Q: The target is a bacterial lipocalin-like domain-containing protein, with the sequence MNRLLFILCFALLITSCSGEDNNDASIVGRWKLTAWEVADGFDMNNDGIVNTNILNEIECISNETLIFETEGVVSSNKTFNPDIDIALQEGTTDKYVFKVRCDEEGVIGFATTYSLKNTDTVIFNDNESAIVGNQLFRLIKESIKIYNKDFTEVVATKDLTLVYTKQ

The starting minibinder is GEIVDVEADAEVEIDELRNSVYFIFELPKELLDVPEFRVTLNYDGEKIPLMLSGLSVEILDDDDEDEVLVRVGIKRPYVKLN

The two are predicted to dock like this:
Amino acid sequence: MNRLLFILCFALLITSCSGEDNNDASIVGRWKLTAWEVADGFDMNNDGIVNTNILNEIECISNETLIFETEGVVSSNKTFNPDIDIALQEGTTDKYVFKVRCDEEGVIGFATTYSLKNTDTVIFNDNESAIVGNQLFRLIKESIKIYNKDFTEVVATKDLTLVYTKQ
Amino acid sequence: GEIVDVEADAEVEIDELRNSVYFIFELPKELLDVPEFRVTLNYDGEKIPLMLSGLSVEILDDDDEDEVLVRVGIKRPYVKLN
Repeated sequence: MNRLLFILCFALLITSCSGEDNNDASIVGRWKLTAWEVADGFDMNNDGIVNTNILNEIECISNETLIFETEGVVSSNKTFNPDIDIALQEGTTDKYVFKVRCDEEGVIGFATTYSLKNTDTVIFNDNESAIVGNQLFRLIKESIKIYNKDFTEVVATKDLTLVYTKQ
Repeated sequence: GEIVDVEADAEVEIDELRNSVYFIFELPKELLDVPEFRVTLNYDGEKIPLMLSGLSVEILDDDDEDEVLVRVGIKRPYVKLN
């Protein structure tokens, strides 16, 4: 019965939680994508509520995880890949039209090497991610592109912060 | 079990509108049935490792006996290109 052994191992981890240090060799493990944060947010679903975590604004469901291994490899078998088209509403400077298509085909991942810089920063794919407690923050500058109505010109950009939570 | 790891030369297509990168390369047909494998793509002097499954790829051309021409897309925040 693997459940009994799993419960025992999990209970041992829980009983040591008062001395738990999440930031030592603790990058090793599984981290789930829990947010796509964009400053000021959007109301993509027209419910009158602006949300800075745009995962809460779209119907697509992410199961993306990062797996950090002791031998210096980070991988994911499942990247979150929705297509989100953002255009400025004609005649406005701050209202947007959205089109979202969720990725329903295949699972696309990556594998690469990582290195640690101090105890609070991991580097992979030439990008630094901040580690704060059980969360990993990966800033991608100008990743959100806002177009004119004809999609011929980018008229604004916003930074995207990927937030992963250790499982 | 060892993960199968192959190397291929890739062409790259960039979709600026969707902030996406597509890799186009030839893949041995036997890998289409493998649930997890690594491919190291060579592009413009850079090595780009991806972890894939046969369900991850779009088949563009399967006329060859041993290889298929495939296309794989990923958001640019996950892959750095020069």

A: All structures and outcomes here are computed, not measured.

Q: How does the binder fare with Ser20→Gly in strand 3 and Glu36→Ala in a loop?

A: The starting design has no reliable pose, so neither original residue has known contacts. This candidate ranks worse. Its own placement is also uncertain, leaving the decline unexplained.

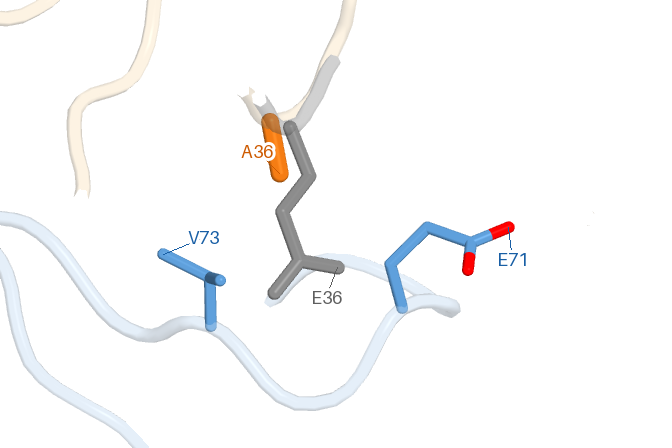
Glu36→Ala near target Glu71 and Val73, with the old binder laid onto the new pose, the old side chain gray, the new one orange and target residues blue. Here and below, any dashes link polar atoms that lie close in one sampled model; only those that persist from model to model count as bonds in the text.

Q: What about Val72→Trp, in strand 7?

A: Val72 has no established partner. The replacement is computed to be unfavorable. Tryptophan is much bulkier, but without a trustworthy pose there is no telling whether that matters.

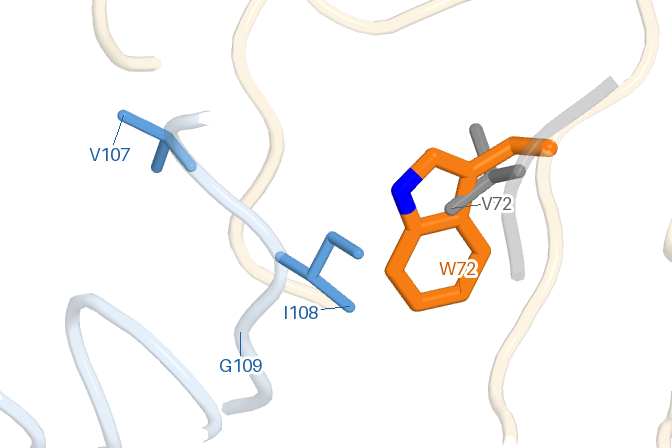
Val72→Trp with target Val107, Ile108 and Gly109.

Q: And Leu17→Tyr in a loop, with Lys75→Gln in strand 7?

A: Neither old residue has dependable contacts. The pair ranks worse, and no clear binding mode emerges to explain why.

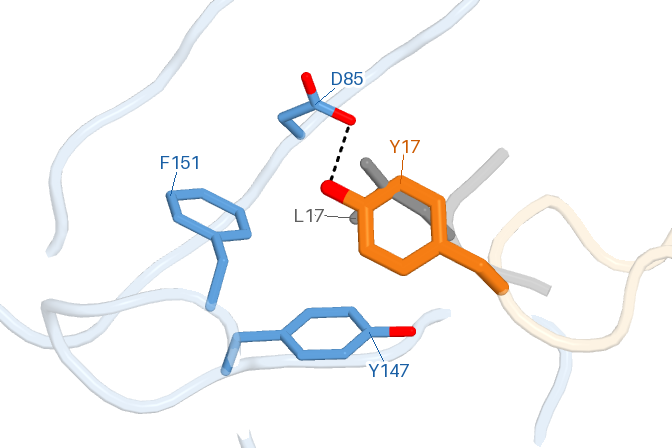
Leu17→Tyr with target Asp85, Tyr147 and Phe151.

Q: What does the loop replacement Leu55→Ala do?

A: Leu55's contacts are likewise unknown. Shortening it is predicted to be tolerated, with little change in rank. The alanine only grazes target Glu105.

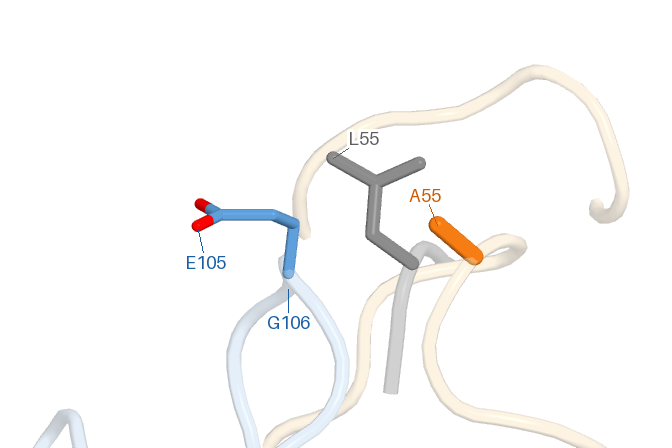
Leu55→Ala with target Glu105 and Gly106.

Q: How about Glu36→Ser?

A: The glutamate has no known partner, and the candidate ranks about the same. The pose stays unresolved, and the starting design remains the running best.

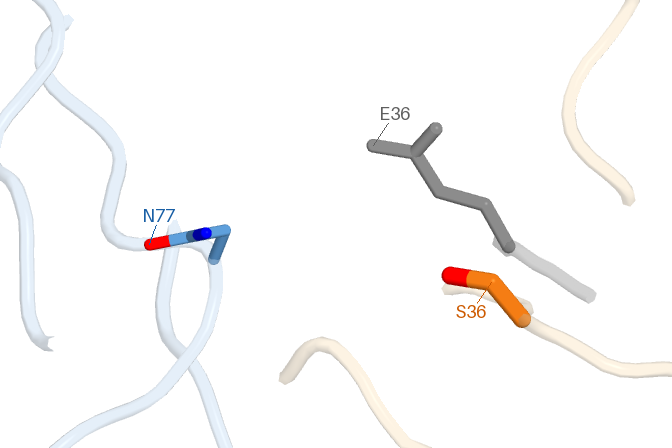
Glu36→Ser with target Asn77.

Q: What happens with Pro49→Val, in strand 5?

A: Pro49 has no assignable contacts. The candidate ranks far better and becomes the running best. Val49 packs against target Ala111, and their backbones hydrogen-bond. Proline lacks a backbone NH and disrupts strands, whereas valine favors them, so the replacement probably lets this strand pair with the target's.

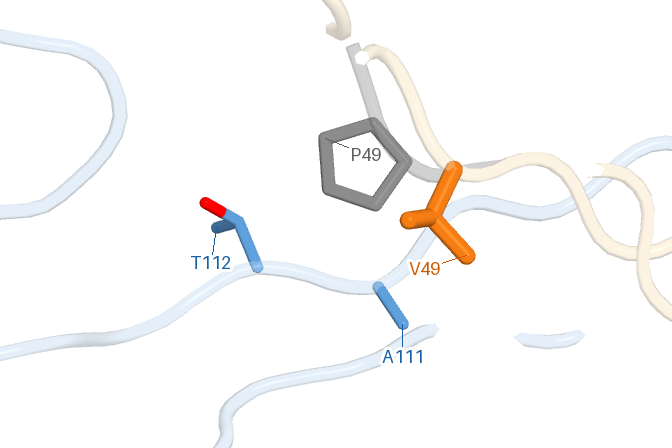
Pro49→Val with target Ala111 and Thr112.

Q: Building on that, what about Leu52→Tyr in strand 5 and Lys80→His in a loop?

A: Leu52 rests on target Ile108, while Lys80 lies against target Asn125 and Asp126, forming a salt bridge with the latter. The pair is predicted to be severely damaging, and the pose becomes uncertain. Tyrosine's bulk or histidine's weaker charge could be responsible, but their effects cannot be separated.

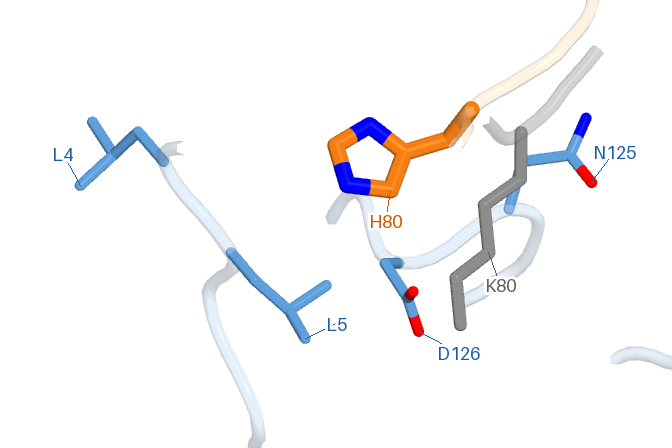
Lys80→His with target Leu4, Leu5, Asn125 and Asp126.

Q: And Val49→Met with the loop replacement Ser56→Glu?

A: Val49 has its hold on target Ala111; Ser56 touches target Gly106 and hydrogen-bonds to the backbone of Val107. This candidate ranks far worse. Met49 keeps valine's contacts, Glu56 instead makes a backbone hydrogen bond with Gly106, and binder Arg18 sits near the like-charged target Arg101. Either replacement might have shifted the fit.

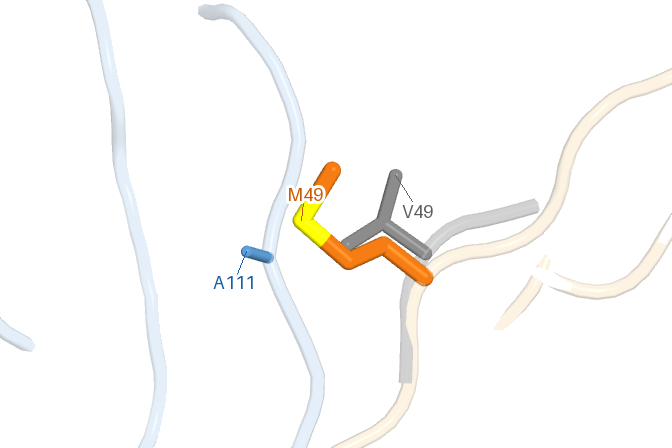
Val49→Met with target Ala111.

Q: How does Arg18→Lys, in a loop, turn out?

A: Arg18 packs against target Asp83 and forms salt bridges with Asp83 and Asp85. Lysine is computed to be highly unfavorable. The bridges survive, but the packing goes, as do binder Leu17's contact with target Phe151, Lys75's bridge to target Asp83 and Tyr78's hydrogen bond to target Phe80. Arginine's flat guanidinium group may position the binder in a way charge alone cannot.

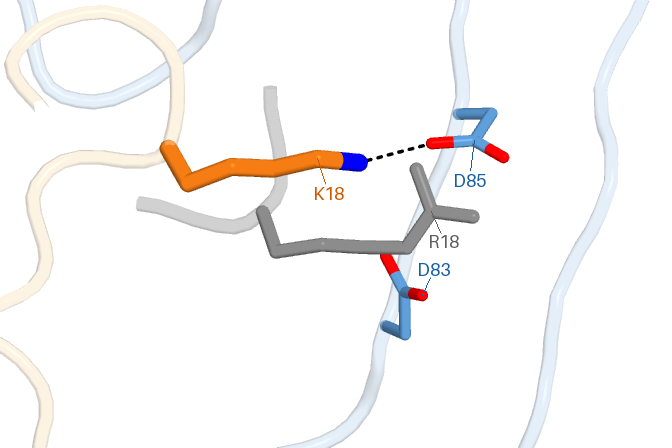
Arg18→Lys with target Asp83 and Asp85.

Q: What about Leu50→Ile, in strand 5?

A: Leu50 only brushes target Gly109 and Phe110, yet the candidate ranks far worse. Ile50 brushes these and Val107 too. Elsewhere, binder Leu17, Arg18 and Lys75 lose contacts with target Phe151, Asp83 and Pro82, respectively. Branching closer to the backbone may nudge the whole binder out of position.

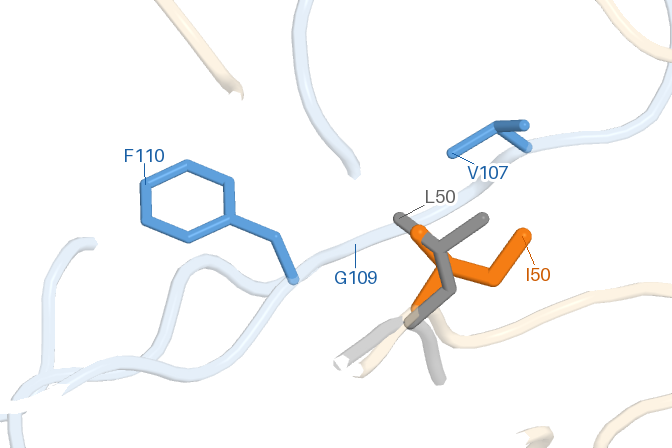
Leu50→Ile with target Val107, Gly109 and Phe110.

Q: And Arg18→Ser?

A: This removes the side chain that bridges target Asp83 and Asp85, and it ranks worse. Serine scarcely reaches Asp83, though binder Leu55 gains packing against target Glu105. Lost salt bridges may contribute, but the contacts do not explain why serine costs less than lysine, which keeps them.

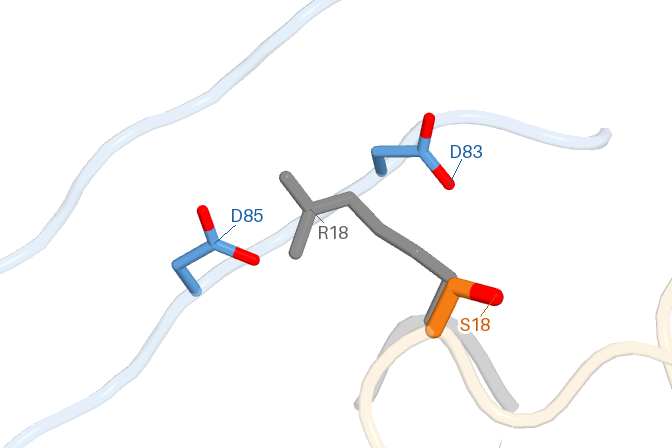
Arg18→Ser with target Asp83 and Asp85.

Q: What comes of Val49→Thr with Leu52→Lys?

A: The old residues pack against target Ala111 and Ile108, respectively. Together the replacements are predicted to be very damaging, and no reliable pose remains. Both put polar groups against nonpolar partners, a plausible cause that cannot be pinned on either.

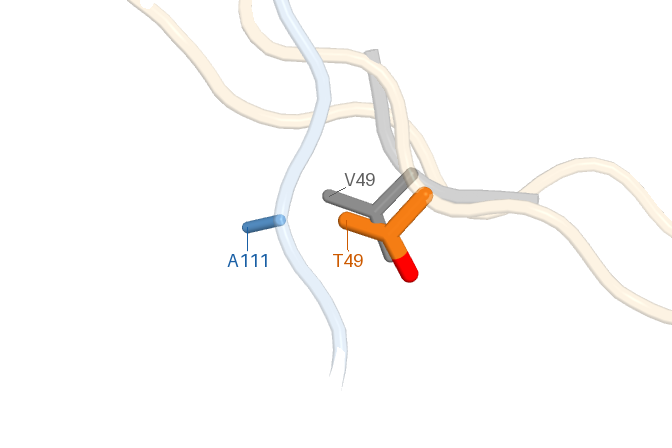
Val49→Thr with target Ala111.

Q: How about Val49→Arg alone?

A: Against valine, with its packing and backbone bond to target Ala111, arginine ranks far worse. It keeps both interactions, so the contacts offer no explanation. A compact, nonpolar side chain may simply suit this strand position best.

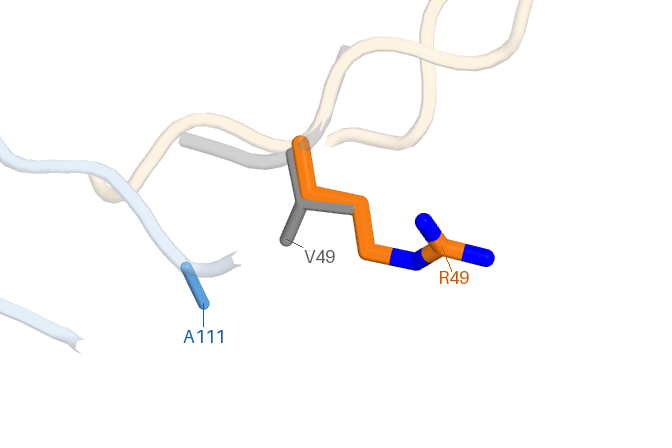
Val49→Arg with target Ala111.

Q: What does Gly73→Lys do in strand 7?

A: Gly73 makes only glancing contact with target Ile108. The replacement is predicted to be advantageous and joins Val49 in the running best. Lys73 forms a salt bridge with target Asp83 and hydrogen-bonds to the backbone of Asn81, while binder Leu55 settles against target Glu105. The long, positive side chain seems to reach partners that glycine cannot.

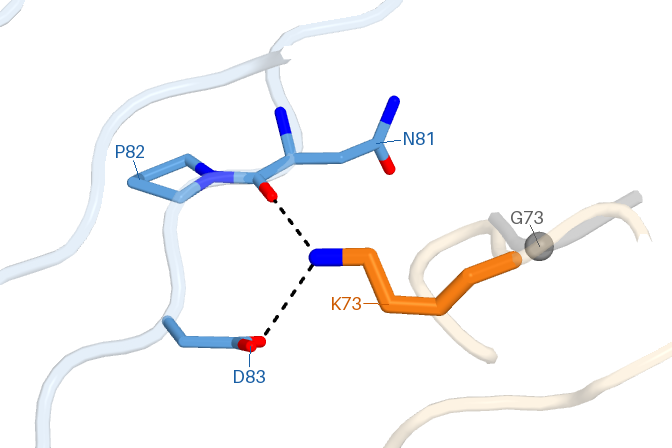
Gly73→Lys with target Asn81, Pro82 and Asp83.

Q: From there, what about Met51→Ile in strand 5 with Lys75→Leu?

A: Met51 packs and pairs backbones with target Gly109. Lys75 lies against target Asn81, bonds to it through its own backbone, and hydrogen-bonds to the backbone of Pro82. The candidate ranks better, and both replacements enter the running best.

Ile51 keeps the Gly109 contacts and adds packing against target Asn77 and Phe110. Leu75 gives up Pro82 but keeps Asn81 and reaches target Trp36. Binder Lys73 engages Asn81 more closely, while Ser56 and Val72 come off target Ile108. Added packing against aromatic residues probably helps, though neither replacement can be credited alone.

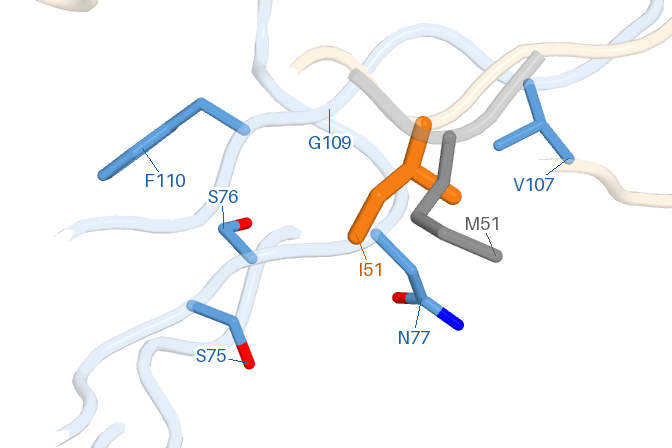
Met51→Ile with target Ser75, Ser76, Asn77, Val107, Gly109 and Phe110.

Q: How does Arg18→Lys fare now, paired with Glu36→Asp?

A: Here Arg18 packs against target Asp83, bridges to Asp85 and bonds through its backbone to Tyr147; Glu36 skims target Asn77 and Val107. The pair is computed to be strongly unfavorable. Lys18 bridges both aspartates but sits near the positive target Arg101, and Asp36 has no lasting contact. Binder Ser56 gains packing, but Ile51 leaves target Phe110 and Lys73 loses hydrogen bonds to target Asn81. This echoes the earlier lysine result, although Asp36 may contribute.

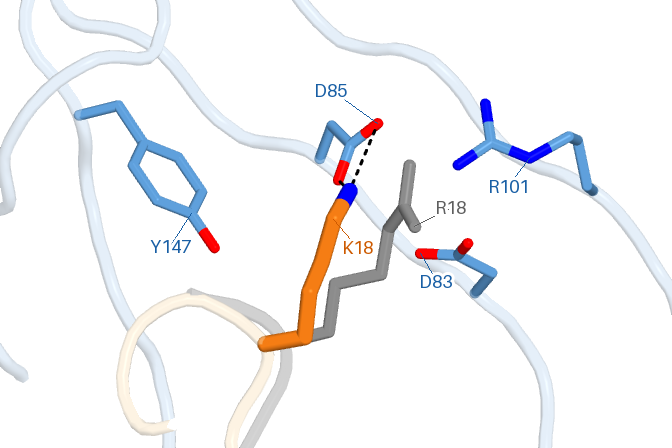
Arg18→Lys with target Asp83, Asp85, Arg101 and Tyr147.

Q: And Leu52→Thr?

A: Leu52 rests against target Ile108. The replacement is predicted to be tolerated, ranking about level, and is not carried forward. Thr52 hydrogen-bonds to the backbone of target Val107 and binder Val72 regains Ile108, while binder Ser53 loses its backbone pairing with Val107. The gains and losses appear to cancel.

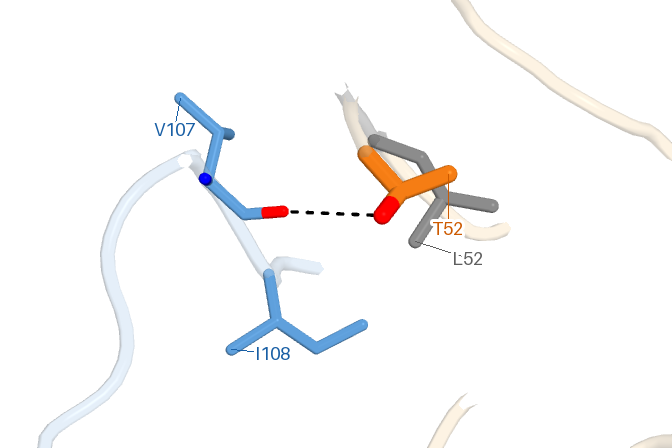
Leu52→Thr with target Val107 and Ile108.

Q: Which design is best overall?

A: The one carrying Pro49→Val, Met51→Ile, Gly73→Lys and Lys75→Leu. It ranks far better than the start and has a confidently predicted interface. Its sequence is GEIVDVEADAEVEIDELRNSVYFIFELPKELLDVPEFRVTLNYDGEKIVLILSGLSVEILDDDDEDEVLVRVKILRPYVKLN

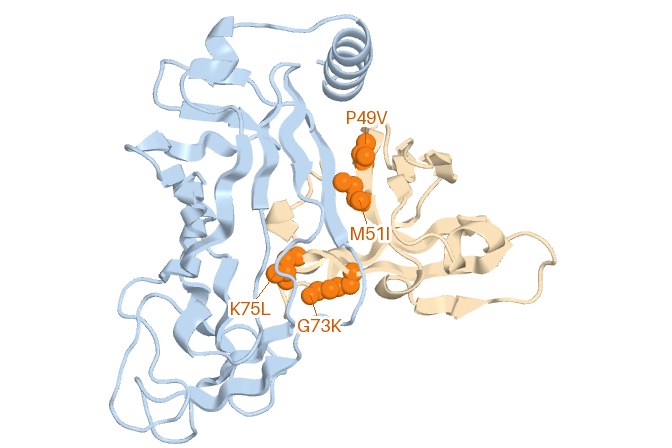
The final complex, with the target pale blue, the binder pale orange and side chains that differ from the start as orange spheres.

Q: What does this target want from a binder?

A: The predictions favor backbone pairing along target Val107 to Ala111, through binder Val49, Ile51 and Ser53. Compact, nonpolar valine suits position 49, leucine suits 50, and 52 accepts leucine or threonine. Ile51 and Leu75, favored as a pair, pack against target Phe110 and Trp36.

The target's acidic Asp83 and Asp85 favor binder Lys73 and, specifically, arginine at 18. Binder Tyr78, against target Glu64, Thr79 and Phe110, and Lys80, bridging to target Asp126, extend the modelled interface, though neither is varied alone.

The predictions argue against proline or arginine at 49, isoleucine at 50, and lysine or serine at 18. Methionine or threonine at 49 and tyrosine or lysine at 52 are also suspect, but appear only in paired replacements.